User: How can a helical binder grip an exposed β-sheet, where greasy side chains lie among charged and polar ones and the adjoining loops add further charges? The target is an N-acetyltransferase from Ornithinimicrobium.

Target sequence: MSEPQIVHHPDHKRWEAMVGEGQDARSVGFLSYEMRGDVMDMQHTVVDPAMRGHGLGGRLVEAGLQHARAEGLRVRPTCPFIPPYMAQHPEHLDLLEGAPKVGESDG

Starting binder: SSQELRNLVREFFGDSKEVMETLREIPSEDEEEAIRLLVDFFRKAKADGGKDAEKYFMDLLDKLQAIPMSESMAEALQALLFNIYKKFILAARQ

The two are predicted to dock like this:
């Protein structure tokens, strides 16, 4: 069983989880978003249930959060999977729209 | 209705074993609003030949996320939603 790769498609505003190579490559899930200025509104996460046990939802969310951090974006967690994920991965909580930035301590 | 959803799904997916098994896992008695939203999606897709299917699909996802569901219903629905994505979004782009 090949390991899934997470691929960013900015022209379609989503990340896709892909398995296989070449002509056999297929999508097994996606996370979609909308850009609202410098806020990435992460809206939907759908994963092929046949890939249960591979943590694909979390991997898709992690890819989106790492991209937001690298690009200086804030995150709006419209997809309901994201708040529980971020609670379990608190290093990303400063990305939330409206959250105080790390290093802005009195603010 | 649940029967209308089954008829519409069969029209688009035929006798796909994967998809028809997914439908059997969706509880019909407690999920009337979700079934109505799915029927509406398929009716729109049928009416315009799938021309704007990605827009209808994202709108469907938005509306479904607003409905309180049990974890078991949400899991069963995700399988159907991913098959819709494959059929109407991924296949249309290839």
């Amino acid at each position: 069983m090949s390991e899934p790769q997470i691929v960013h498609h900015p022209d379609h505003k989503r990340w896709e989880a892909m398995v296989g190579e070449g002509q056999d490559a297929r999508s097994v899930g996606f996370l979609s978003y909308e850009m609202r200025g410098d806020v990435m509104d992460m809206q939907h996460t759908v994963v092929d249930p046949a890939m249960r046990g591979h943590g694909l939802g979390g991997r898709l969310v992690e890819a989106g959060l790492q991209h937001a951090r690298a690009e200086g974006l804030r995150v709006r967690p419209t997809c309901p999977f994201i708040p529980p994920y971020m609670a379990q991965h608190p290093e990303h909580l400063d990305l939330l729209e409206g959250a105080p930035k790390v290093g802005e301590s009195d603010g | 209705s649940s029967q209308e959803l089954r008829n519409l799904v069969r029209e688009f997916f035929g006798d796909s074993k994967e998809v028809m098994e997914t439908l059997r896992e969706i509880p019909s008695e407690d999920e009337e609003e979700a079934i109505r939203l799915l029927v509406d999606f398929f009716r729109k897709a049928k009416a315009d030949g799938g021309k704007d299917a990605e827009k209808y699909f994202m709108d469907l996802l938005d509306k479904l996320q607003a409905i309180p569901m049990s974890e078991s219903m949400a899991e069963a629905l995700q399988a159907l939603l991913f098959n819709i994505y494959k059929k109407f979004i991924l296949a249309a782009r290839q």

Model: It has to cover nonpolar surface while giving nearby polar groups partners. Here binder helices 4 and 5 lie against target V28, F30, H44 and V46, flanked by charged R14, E16 and D48. Nothing has been assayed: all structures and effects on binding are a model's predictions. Each variant is compared with the reference, the best design so far, and substitutions always refer to the binder.

User: What does F82V, in helix 5, do?

Model: It ranks about the same and is not kept. Phenylalanine covers target V28, G29, V46 and D48, while the smaller valine reaches only V47 and D48. New packing by binder E75 on target P49, and binder Y85 on target E16, may compensate.

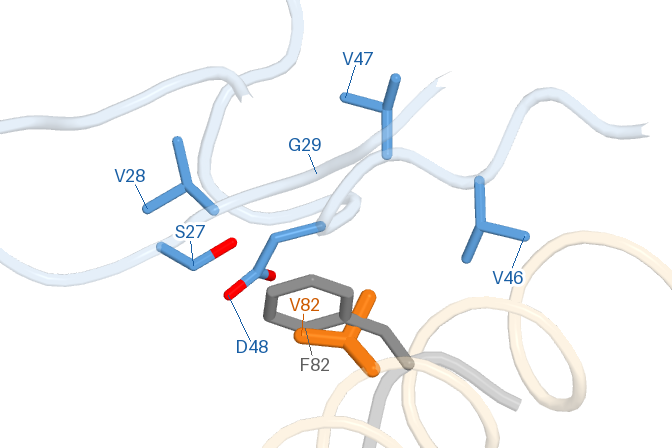
F82V near target V28, V46, V47 and D48, with the old side chain gray, the new one orange and target residues blue. In every panel, a dashed line is a polar contact in that particular model; some don't hold up in repeat predictions, and the text doesn't count them.

User: And F82W?

Model: This ranks better and becomes the reference. Tryptophan keeps phenylalanine's partners, adds target S27, V47 and P49, and hydrogen-bonds to D48, although binder Q78 loosens from V46. A broad ring with an NH donor plausibly suits a nonpolar patch bordered by a carboxylate.

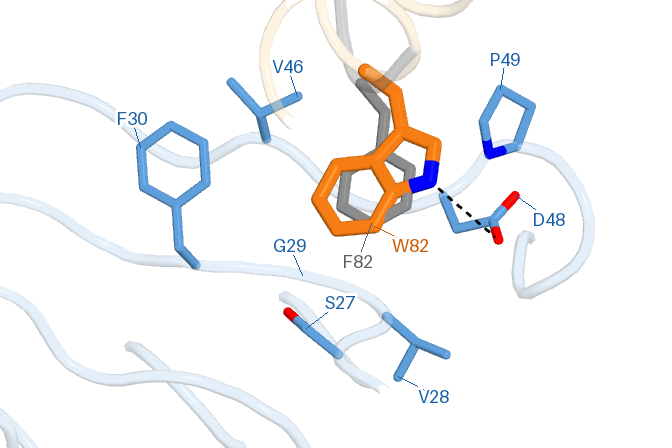
F82W with target S27, V28, G29, V46, D48 and P49.

User: What about E54K with Q65I, both in helix 4?

Model: The variant scores far below the reference, and the binder can no longer be placed reliably. E54 forms a salt bridge with target R14, which lysine would repel. Q65 hydrogen-bonds to the target's Q43 backbone, which an isoleucine side chain cannot do. Either could be responsible.

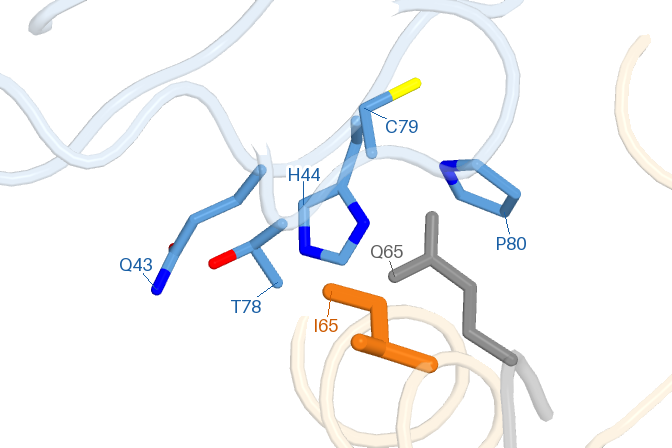
Q65I near target Q43, H44 and P80.

User: How do E75Y and Y85W fare in helix 5?

Model: They leave the ranking essentially level, so neither is kept. Y75 turns a glancing contact with target R52 into packing and hydrogen bonds. W85 still packs on target R14 and F30 but lacks tyrosine's hydrogen bonds to R14 and E16, and helix 4 sheds some contacts. Gains and losses may cancel.

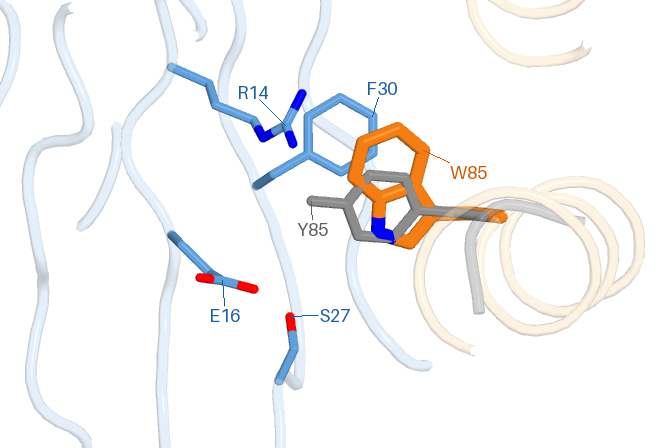
Y85W beside target R14, E16 and F30.

User: Suppose we combine D62Q in helix 4 with L90F in helix 5?

Model: That is predicted to weaken binding greatly. D62 hydrogen-bonds to target H44, whereas glutamine only grazes it. F90 keeps leucine's packing on target S27 and adds E16, placing a greasy ring against a carboxylate. The two effects cannot be separated.

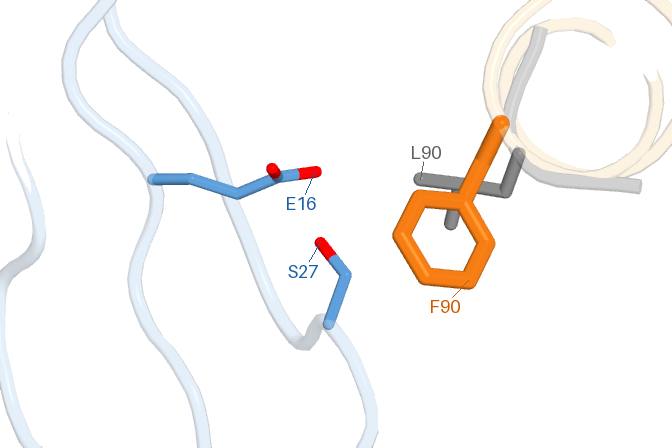
L90F beside target E16 and S27.

User: And F57Y in helix 4 with Q78L in helix 5?

Model: The pair is computed to be neutral, and the reference stays. Tyrosine preserves the ring packing on target F30. Leucine settles against target V46, which glutamine only brushes, but this nonpolar contact brings no net gain.

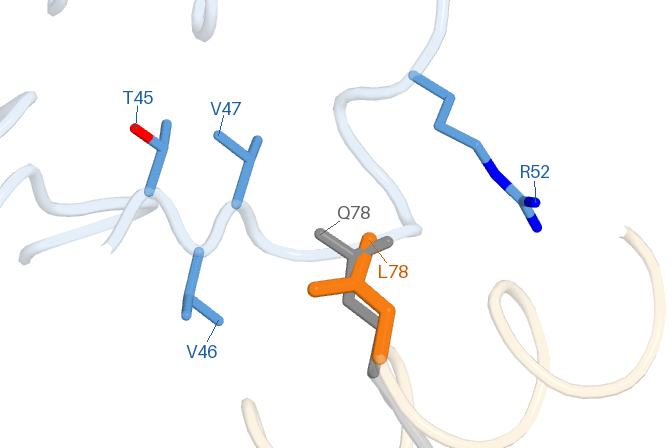
Q78L near target V46, V47 and R52.

User: What happens with Q65D and W82E?

Model: They rank far worse, with no dependable binding arrangement. Aspartate lacks the amide NH that Q65 can offer the target's Q43 backbone. Glutamate replaces the broad ring with a negative charge likely to lie near target D48. Both look chemically costly.

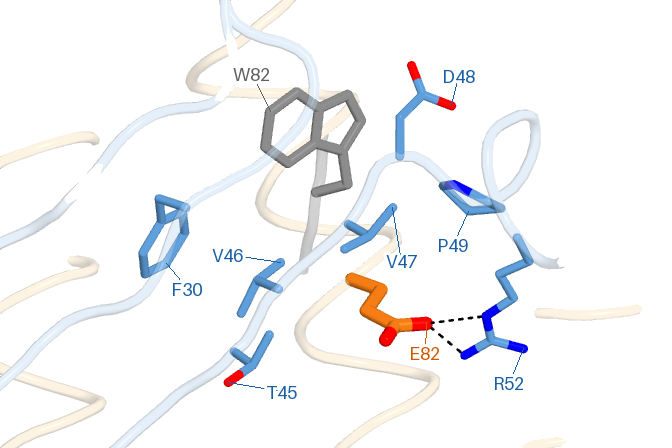
W82E near target V46, V47, D48 and P49.

User: What about Q78F with W82Y?

Model: This is far inferior by the score, and the docking is again uncertain. Tyrosine offers a smaller ring than tryptophan, but even valine is tolerated at 82, so size alone is a poor explanation. Phenylalanine at 78 may crowd target V46 and V47, though that is conjecture.

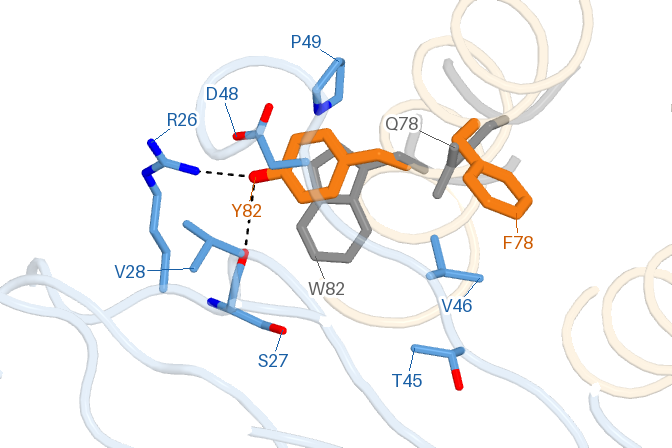
W82Y and Q78F near target V28, T45, V46 and D48.

User: How about F57I with I89Q, the latter in helix 5?

Model: The result is computed to be strongly unfavorable. Isoleucine loses the contact with target F30 that both phenylalanine and tyrosine make. Q89 gives up a faint touch on target R14, and binder L90 leaves target S27. Position 57 may need a ring's reach, but it is not changed alone.

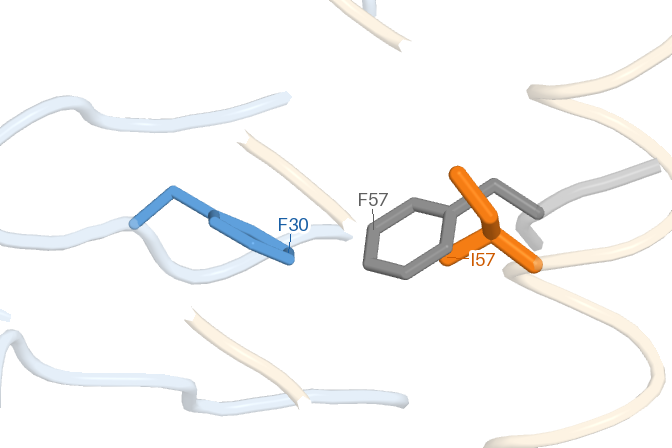
F57I beside target F30.

User: What comes of P27I in helix 2 and M58F in helix 4?

Model: They score above the reference, and both carry forward. Methionine packs on target S32 and H44; phenylalanine packs on R14, F30 and S32, where it can meet both another ring and a flat guanidinium group. Binder W82 also reaches F30, while losing V47. Position 27 has no lasting target contact either way, yet an indirect contribution remains possible.

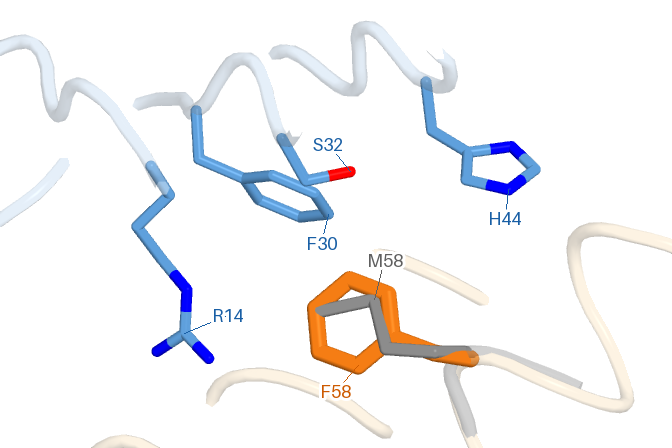
M58F among target R14, F30, S32 and H44.

User: And I89T alone?

Model: It ranks worse. Both side chains merely skim target R14. Binder F58 loses target S32, while Q78 and W82 gain contacts, so the interface offers no clear explanation.

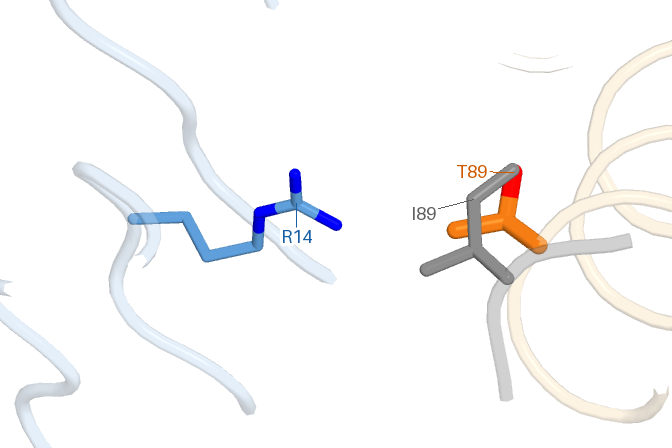
I89T near target R14.

User: What about E75R with I89M?

Model: The score hardly moves, so neither is adopted. Arginine trades the salt bridge with target R52 for a backbone hydrogen bond and keeps packing there despite the like charges. Methionine, like isoleucine, just skims target R14. The salt bridge appears dispensable.

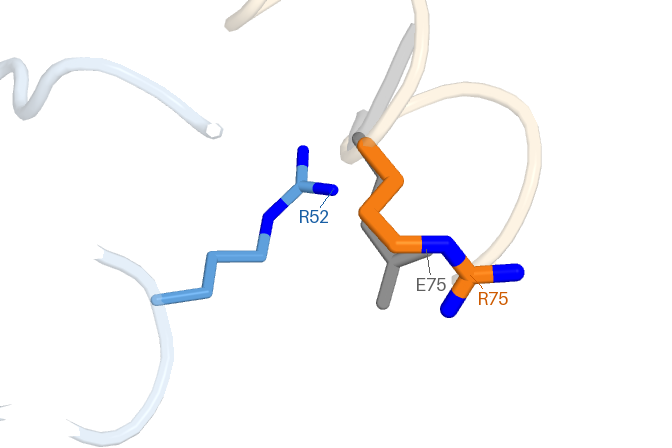
E75R beside target R52.

User: How does L61K in helix 4 fare with Q78Y?

Model: The pair scores far below the reference and yields no trustworthy complex. Leucine packs on target F30 and H44, where lysine would probably bury a charge. Tyrosine adds bulk where glutamine lightly meets target T45, V46 and V47. Either might disrupt the fit.

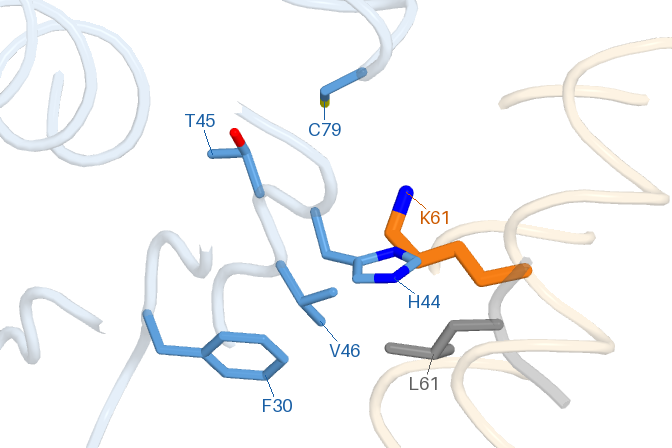
L61K near target F30, H44 and V46.

User: And D62E with R93Q, at the end of helix 5?

Model: Predicted binding is about unchanged, and the reference stands. Glutamate loses aspartate's hydrogen bond to target H44, so that bond alone seems unlikely to explain the drop with D62Q and L90F. Q93 gives up a salt bridge with target E16 but replaces repulsion from R14 with a hydrogen bond.

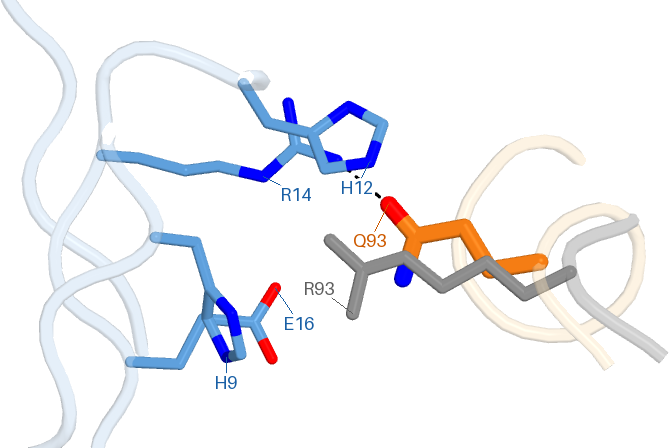
R93Q near target R14 and E16.

User: What does L61T do by itself?

Model: It is predicted to weaken binding sharply. Threonine keeps packing on target H44 and adds a hydrogen bond to it, but loses F30. New contacts elsewhere do not rescue it, suggesting that leucine's nonpolar bulk between these two rings matters more than the polar bond.

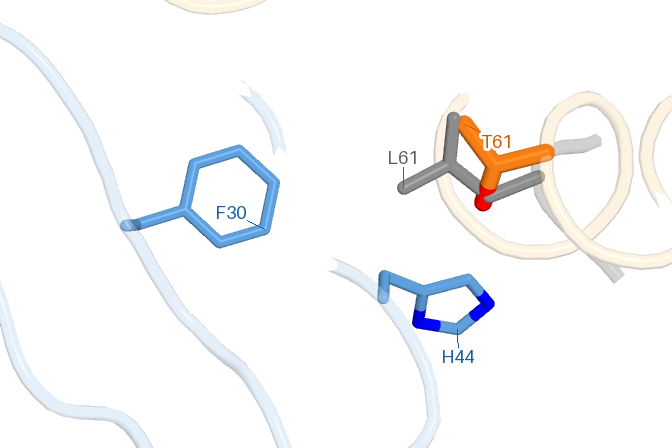
L61T beside target F30 and H44.

User: What about Q78N with N83Y, both in helix 5?

Model: This variant is superior by the score and becomes the reference. Where glutamine makes only light contact, the shorter asparagine packs on target V46 and hydrogen-bonds to the V47 backbone. Position 83, previously without a steady partner, now rests a tyrosine on target P49, a common ring pairing. Binder W82 regains V47. Either substitution, or both, may account for the gain.

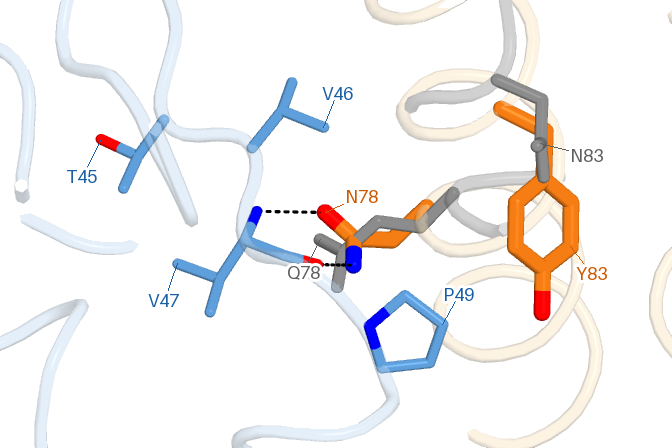
Q78N and N83Y with target V46, V47 and P49.

User: And F58M with Q65N?

Model: They are computed to be unfavorable. N65 preserves glutamine's hydrogen bonds to target H44 and the Q43 backbone, and its packing on P80. Methionine only grazes target R14 and H44, abandoning phenylalanine's packing on R14, F30 and S32. That points toward the lost ring without isolating it.

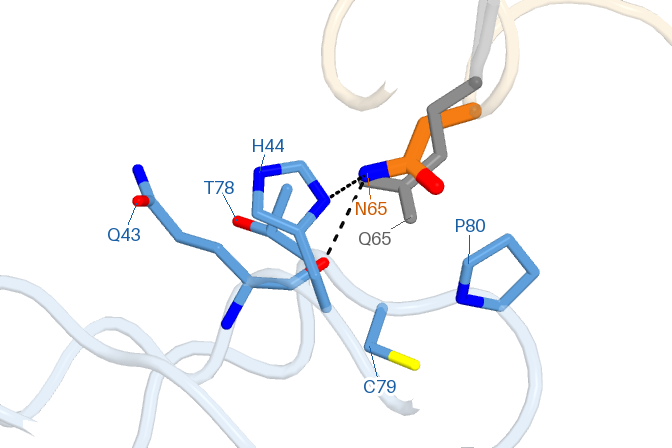
Q65N with target Q43, H44 and P80.

User: How do A79M and Y85I fare in helix 5?

Model: They rank far worse, and the binder's position becomes uncertain. Alanine sits against target P49, where methionine may not fit. Isoleucine cannot reproduce tyrosine's hydrogen bonds to target R14 and E16. Since the variant with tryptophan at 85 holds level without those bonds, losing the ring over F30 may matter more.

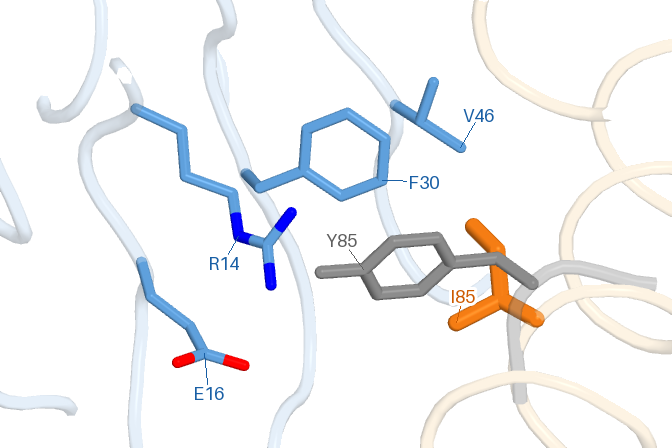
Y85I near target R14, E16 and F30.

User: Which design comes out best, and what does this target want?

Model: The best carries P27I, M58F, Q78N, F82W and N83Y. It ranks far above the start, with a confidently predicted interface.

Final binder: SSQELRNLVREFFGDSKEVMETLREIISEDEEEAIRLLVDFFRKAKADGGKDAEKYFFDLLDKLQAIPMSESMAEALNALLWYIYKKFILAARQ

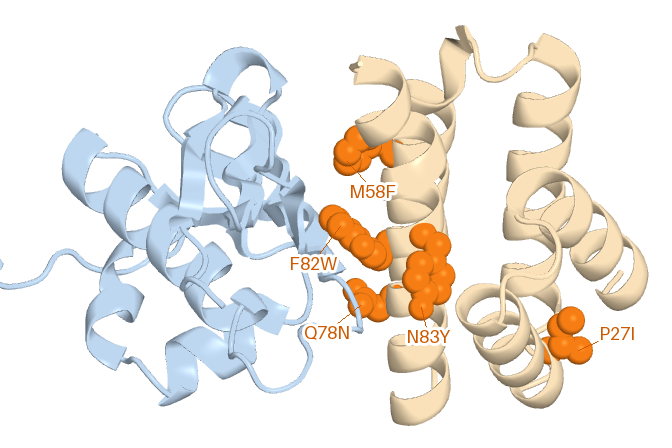
The final complex, with the target pale blue, the binder pale orange and side chains that differ from the start as orange spheres.

The predictions favor covering target F30 with aromatic rings at binder positions 57, 58 and 85 and leucine at 61. They favor tryptophan at 82, spanning the V28 and V46 patch and bonding to D48. The clearest evidence is at 61 and 82, where single substitutions isolate the effects.

Around that core, the favored design has amides at 65 and 78 to meet the target's backbone, E54 opposite target R14, and A79 and Y83 against target P49. Positions 75 and 93 appear more tolerant.

The predictions disfavor threonine at 61 or 89. More tentatively, because these come paired, they argue against charges at 61, 65 or 82, a positive charge at 54, rings at 78, extra bulk at 79 or 90, and isoleucine in place of the rings at 57 and 85.